Interviewer: The target is a lipoyl-binding domain-containing protein from Lactobacillales.

Target sequence: MQKEVLFPKLSEKIENGVVISLRKEIGEEIHKGEVLYEVETDKAVHEIESTDCGTVLEFKVEEGDTVTVGDVIGTIDEDGVDKNGCKN

Starting minibinder: DLEEFLREFRYQYERGQRIVRRNLRNYLSPRTLRDVLRQRREIYEDGVREFYRLAEEVRDLSPQERRRRYRQHMWQARREMRRVTKRALQ

The predicted pose of the binder on its target:
């Protein structure tokens, strides 16, 4: 089952940011709480953690891109982990 | 600092090669996997040559501007490597 990862609302005043690092490779497994990417805003660099477990299949954004709340960052294949793979 | 960026570029490249080799053989034929790894290697090798060329171009820029230029180049090379992998998975 593939799931889209969206750029979240980080705070009331943050509407957008610049992607400065994609911390996983396409094909790499990710678990809940692992950093998937970093975004720089006016106030700080934010490490955005995954809320899902799975295999990263696609990034729809690139380092250097501006992203806005609700944009699709990429997709994760949740079927790529064992039955206990969502626990760090 | 050129050396710092080259070290990071190599680390990310080598890490990516290991992940691609290990994890994508479940999605790709052996021939396609070899082609992906080869294309990524070629992008890396070209990227290293470009780092050295860029070092000449940015010699007289401020330290912050030089680092910005190196970072943008690294991002571009990494984007190209990701594009190779993404295309193979389509």
């Amino acid at each position: 089952m593939q799931k889209e990862v969206l750029f979240p609302k980080l705070s009331e005043k943050i509407e957008n940011g610049v992607v400065i690092s994609l911390r996983k490779e396409i094909g790499e497994e990710i678990h809940k709480g692992e950093v998937l990417y970093e975004v720089e805003t006016d106030k700080a660099v934010h490490e955005i953690e995954s809320t899902d477990c799975g295999t990263v299949l696609e990034f729809k954004v690139e380092e250097g891109d501006t992203v806005t709340v609700g944009d699709v960052i990429g997709t994760i294949d949740e079927d790529g982990v064992d039955k206990n793979g969502c626990k760090n | 600092d050129l050396e710092e960026f080259l070290r990071e570029f190599r680390y990310q490249y080598e890490r990516g090669q290991r992940i691609v080799r290990r994890n994508l053989r479940n999605y790709l034929s052996p021939r396609t996997l070899r082609d992906v790894l080869r294309q990524r290697r070629e992008i890396y090798e070209d990227g290293v040559r470009e780092f050295y060329r860029l070092a000449e171009e940015v010699r007289d820029l401020s330290p912050q501007e030089r680092r910005r230029r190196y970072r943008q180049h690294m991002w571009q090379a990494r984007r190209e490597m990701r594009r190779v992998t993404k295309r193979a998975l389509q």

Designer: Every structure and outcome here is computed, with no experimental confirmation.

Interviewer: Would R15H with I19F make the binder better?

Designer: Probably not; it looks worse, so the starting design stays. Binder Arg15's salt bridge to target Glu28 becomes a histidine hydrogen bond. Phenylalanine keeps isoleucine's contacts with target Glu25 and Glu28 and adds Gly27, but the binder shifts, and its Asn23 loses a hydrogen bond to the Gly27 backbone.

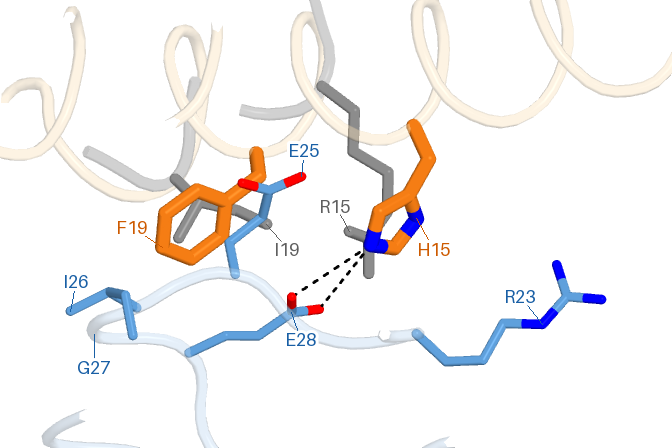
R15H and I19F, with old side chains gray and new ones orange, near target Glu25, Gly27 and Glu28 in blue. These views use one predicted model apiece and draw its polar contacts as dashes; a bond that most other predictions lack is treated as absent in the text.

Interviewer: Do G16A, Q39E and K86E together favour or disfavour binding?

Designer: They favour predicted binding, and all three enter the running best. Alanine rests against target Glu25, which glycine only grazed, while binder position 39 has no lasting contact either way. Binder Glu86 gives up lysine's salt bridge to target Glu58, but touches Ile26 and hydrogen-bonds to the Phe59 backbone. Binder Arg79 and Arg83 gain salt bridges to target Glu62. These gains may outweigh putting two acids close together.

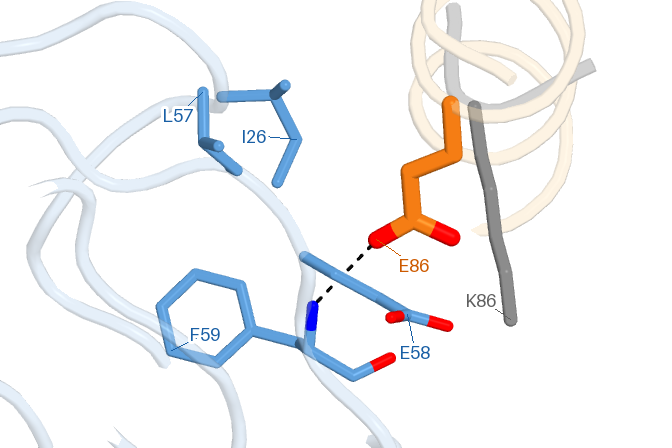
K86E beside target Ile26, Glu58 and Phe59.

Interviewer: With N23L, W75N and R78S, does the binder hold on as well as before?

Designer: No, it is predicted to hold on far less well. The original side chains supplied the hydrogen bond to target Gly27, packing against Ile20, Glu63 and Gly64, and salt bridges to Glu25 and Glu63. The variant cannot be placed reliably, so its contacts are unknown.

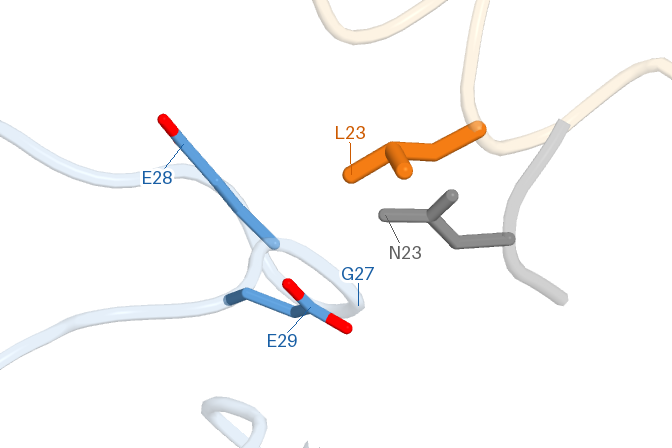
N23L beside target Gly27, Glu28 and Glu29.

Interviewer: How does the R15D, W75D and R82Y variant stack up against the running best?

Designer: Far behind in the prediction, with no dependable binding position. It removes the tryptophan and the arginines that paired with target Glu28 and Glu63. The added aspartates may also be repelled by this acidic surface.

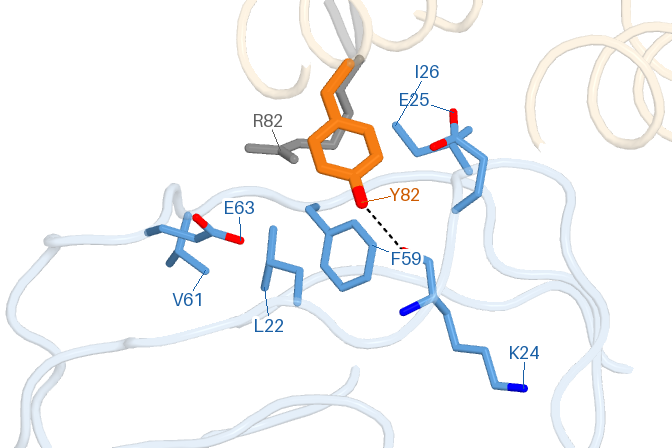
R82Y among target Ile26, Phe59 and Glu63.

Interviewer: Are Q12F, I19V and R78V likely to make the binder stickier?

Designer: No, it is expected to be much less sticky. Binder position 12 still only brushes target Glu25, and the shorter Val19 no longer reaches it. Binder Val78 loses arginine's salt bridges to target Glu25 and Glu63. Other arginines pair with Glu25 instead, apparently without making up the loss.

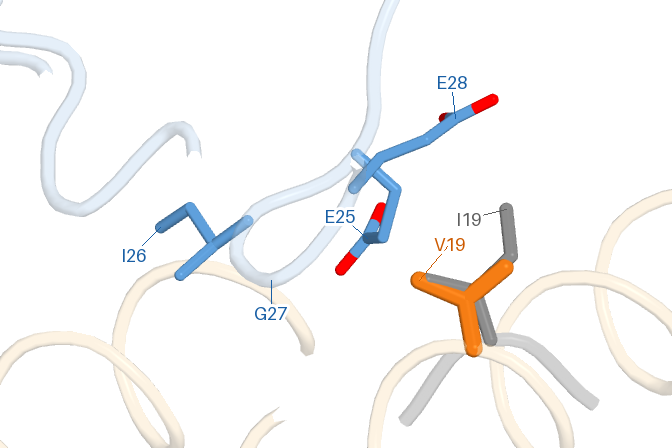
I19V beside target Glu25, Gly27 and Glu28.

Interviewer: Would W75Y, R78W and R79Y improve the binder?

Designer: Probably not; it looks far worse. Binder Tyr75 only skims target Ile20 and Glu63, where tryptophan sat snugly, and binder Trp78 finds no regular partner. Binder Tyr79 still touches target Glu62, but the salt bridges from binder positions 78, 79 and 83 disappear. Aromatic bulk seems a poor exchange for charge here.

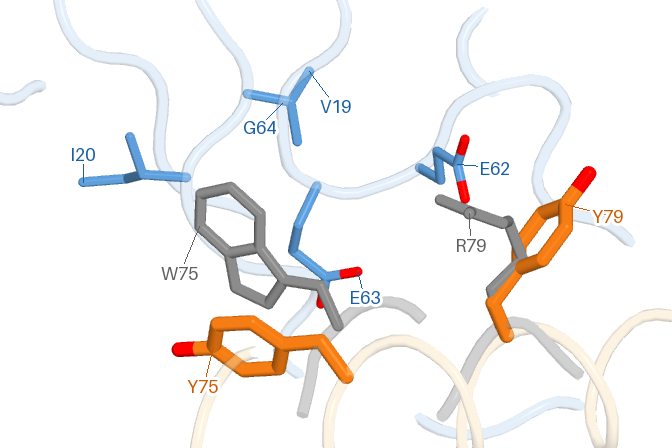
W75Y and R79Y near target Ile20, Glu62 and Glu63.

Interviewer: Comment on whether N23T with Y27W favours binding.

Designer: The pair strongly disfavours modelled binding. Threonine touches target Gly27 without asparagine's hydrogen bond. Binder Tyr27 lay against target Leu57 and hydrogen-bonded to Asp77; tryptophan keeps neither contact, perhaps because it is larger and lacks the hydroxyl.

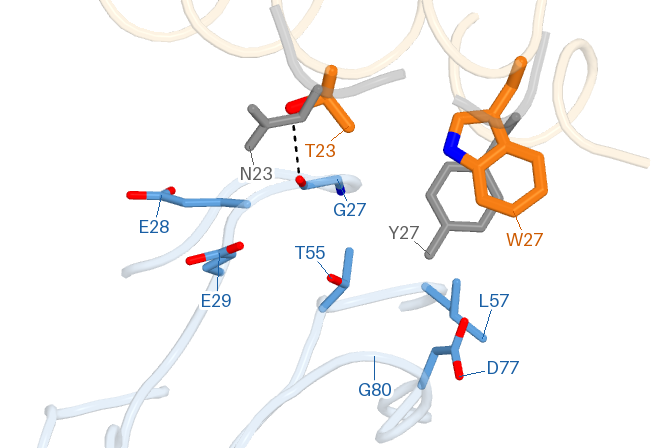
N23T and Y27W near target Gly27, Leu57 and Asp77.

Interviewer: Does the I19M and L24R variant keep its hold on the target?

Designer: Its predicted hold is weaker. Both original side chains touched target Gly27. Methionine keeps only target Glu25 and Glu28, and arginine settles on nothing. Binder Asn23 and Tyr27 also lose their hydrogen bonds, suggesting that the original packing helps seat the first helix.

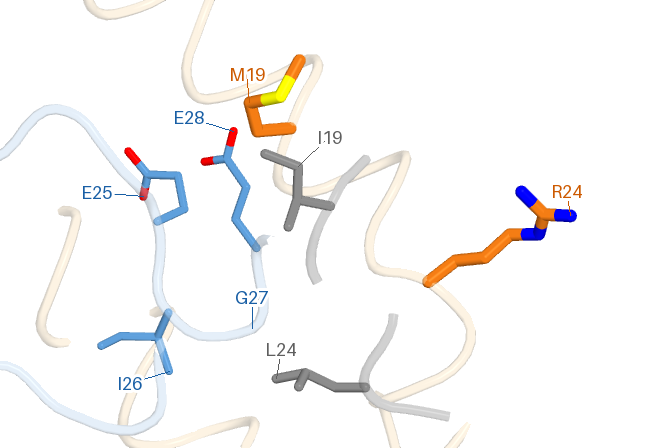
I19M and L24R near target Glu25, Gly27 and Glu28.

Interviewer: Where do W75V and E86K stand against the running best?

Designer: Far behind, as computed. The small valine retains target Glu63 but loses Ile20 and Gly64. Lysine recovers the salt bridge to target Glu58 while giving up Ile26 and Phe59, and binder Arg82 and Arg83 lose their salt bridges.

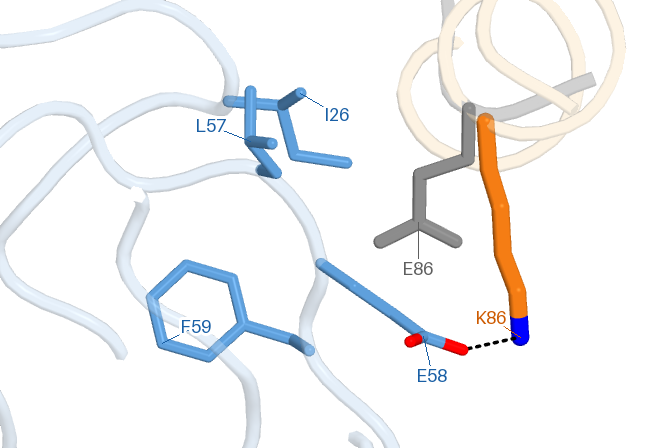
E86K beside target Ile26, Glu58 and Phe59.

Interviewer: Is A16K with L89Y likely to give a stickier binder?

Designer: No, the prediction is much less sticky. Lysine trades alanine's contact with target Glu25 for a hydrogen bond to the Leu22 backbone, and binder position 89 moves from target Leu57 to Ile26. The binder shifts, possibly to fit the larger side chains, and its first helix loses packing against target Gly27 and Leu57.

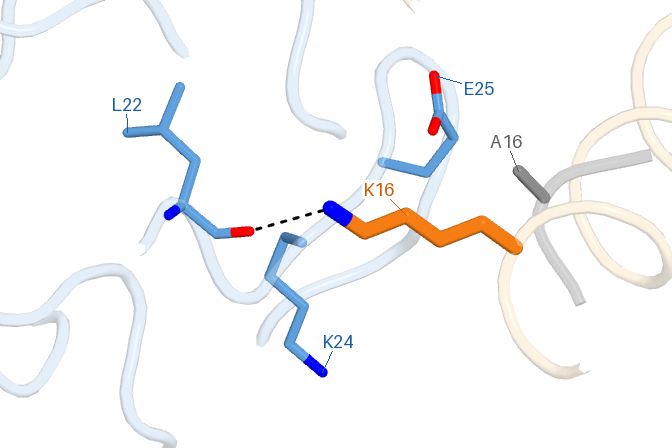
A16K near target Leu22, Lys24 and Glu25.

Interviewer: Would N23D and E86L make a better binder?

Designer: Probably not; the prediction is far worse. Aspartate lacks asparagine's amide donor, which may explain the lost hydrogen bond to target Gly27. Leucine removes the like-charge pairing with target Glu58 and still touches it, but loses Ile26 and Phe59. Binder Tyr27 also lets go of target Leu57 and Asp77.

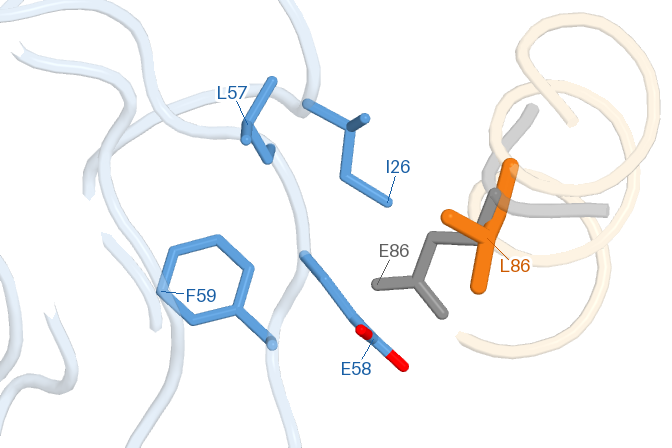
E86L beside target Ile26, Glu58 and Phe59.

Interviewer: Do R25P and N26R favour or disfavour binding?

Designer: They favour it in the prediction, and both join the running best. Neither original residue engaged the target consistently, nor does the proline. Binder Arg26, however, lies against target Gly80 and hydrogen-bonds to the backbones of Asp79 and Gly80. Its longer reach plausibly helps, though this trial cannot separate that from any effect of proline on the helix.

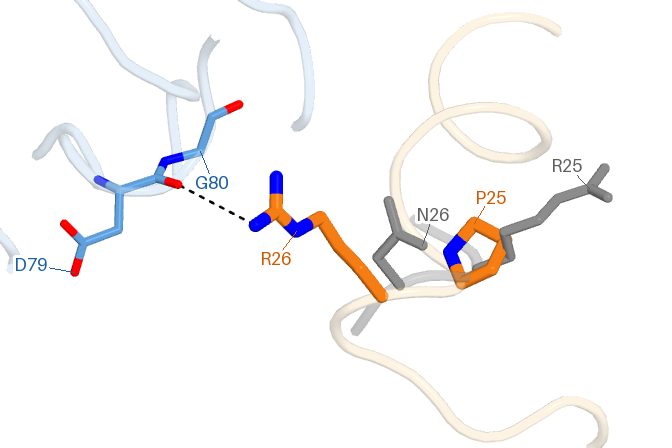
R25P and N26R with target Asp79 and Gly80.

Interviewer: With R83E and T85F, does the binder still hold on as well?

Designer: No, its computed hold is far weaker. Binder Arg83 bonded to the target's Phe59 backbone and paired with Glu62. Glutamate instead puts a like charge beside Glu62, and binder Arg79 loses its salt bridge there too. Phenylalanine touches target Ile26, as threonine did.

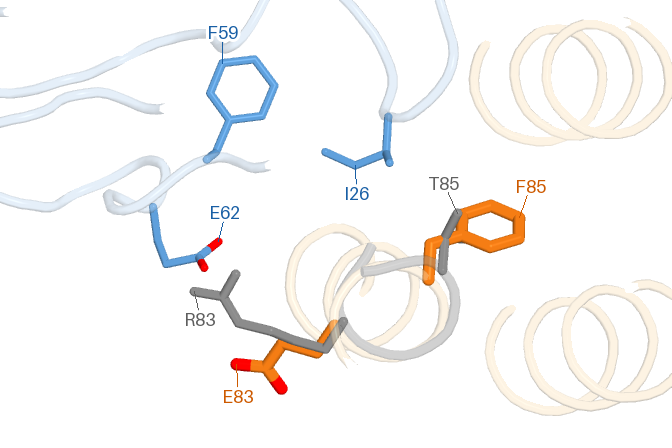
R83E and T85F near target Ile26, Phe59 and Glu62.

Interviewer: How do W75V, Q76E and T85F compare with the running best?

Designer: They are predicted to fall far behind. Binder position 75 still meets target Glu63, position 85 still meets target Ile26, and position 76 has no stable partner before or after. The contacts do not explain this drop.

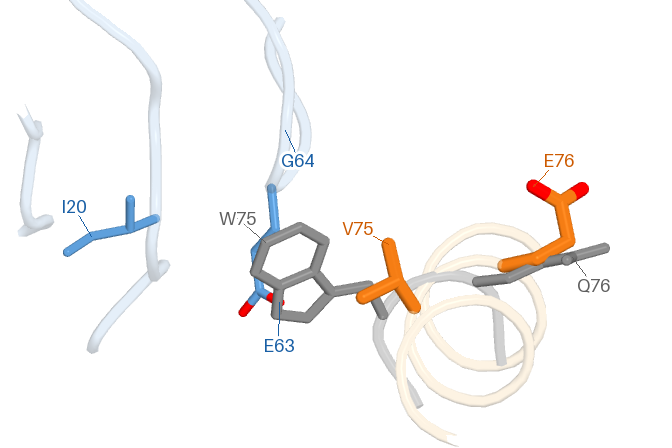
W75V and Q76E with target Ile20, Glu63 and Gly64.

Interviewer: Are N23G, D60G and T85F likely to add stickiness?

Designer: No, the expected result is far less sticky. Binder Gly23 has no side chain to bond to target Gly27, the binder's loop position 60 remains unengaged, and phenylalanine again touches target Ile26. Each variant with T85F fares much worse, which casts suspicion on it, but it never appears alone.

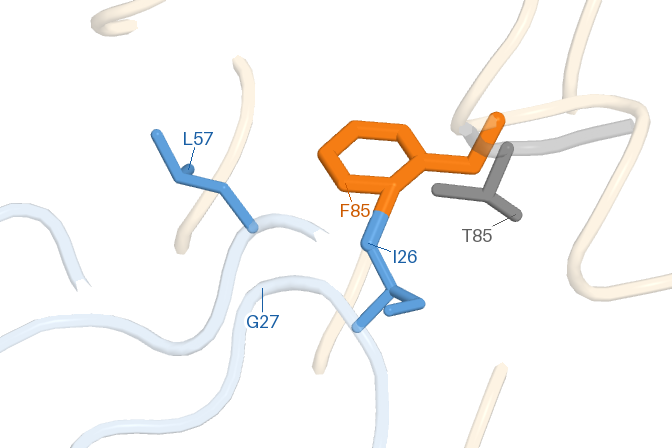
T85F near target Ile26, Gly27 and Leu57.

Interviewer: Would N23S, R79K and E86K make the binder better?

Designer: Probably not; it looks worse. Serine preserves the hydrogen bond to target Gly27. Binder Lys79 touches target Glu62 without a salt bridge, and binder Arg83 loses its own, although Arg82 gains one. Binder Lys86 again pairs with target Glu58 at the expense of Ile26 and Phe59.

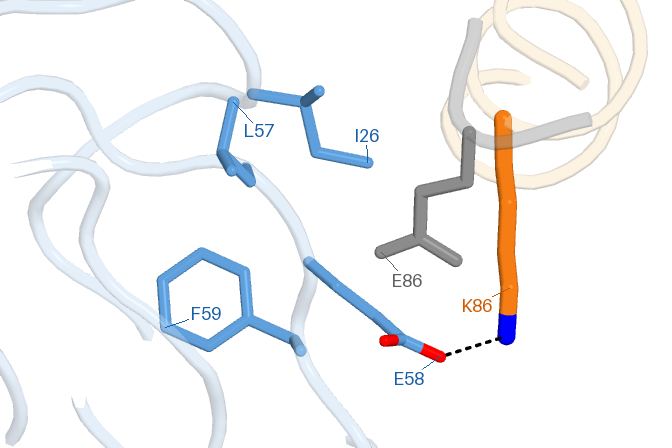
E86K with target Ile26, Leu57, Glu58 and Phe59.

Interviewer: Which design is best overall?

Designer: The one carrying G16A, R25P, N26R, Q39E and K86E. It is predicted to be far better than the start, with a confidently modelled interface.

Final sequence: DLEEFLREFRYQYERAQRIVRRNLPRYLSPRTLRDVLRERREIYEDGVREFYRLAEEVRDLSPQERRRRYRQHMWQARREMRRVTERALQ

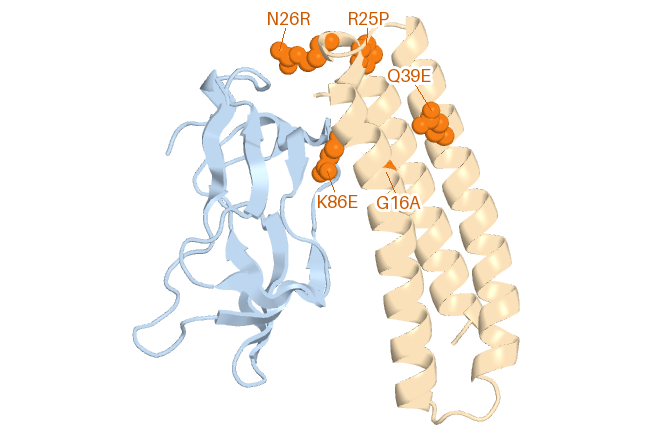
The whole final complex, with the target pale blue, the binder pale orange and side chains that differ from the start as orange spheres.

Interviewer: What does this target want from a binder?

Designer: The predictions favour two helices that combine close packing, hydrogen bonds to the target's backbone and arginines facing its glutamates. Because the substitutions come in groups, each position's preference is an inference.

On the binder's first helix, they favour small Ala16 and aliphatic Ile19 and Leu24 against the target's stretch from Glu25 to Glu28, with binder Arg15 pairing with Glu28. Hydrogen bonds run from binder Asn23 to target Gly27, from binder Arg26 to target Asp79 and Gly80, and from binder Tyr27 to target Asp77.

On the binder's third helix, they favour arginines at 78, 79, 82 and 83, facing target Glu25, Glu62 and Glu63. Binder Trp75, Thr85 and Leu89 rest against target Glu63, Ile26 and Leu57 respectively. Binder Glu86 is the exception to charge matching: despite nearby target Glu58, it reaches Ile26 and the Phe59 backbone, which lysine and leucine do not.

The predictions argue against trading the interface arginines for acidic or neutral residues, replacing binder Trp75 or Tyr27, losing the hydrogen bond from binder position 23, or adding bulk at binder positions 16 and 85.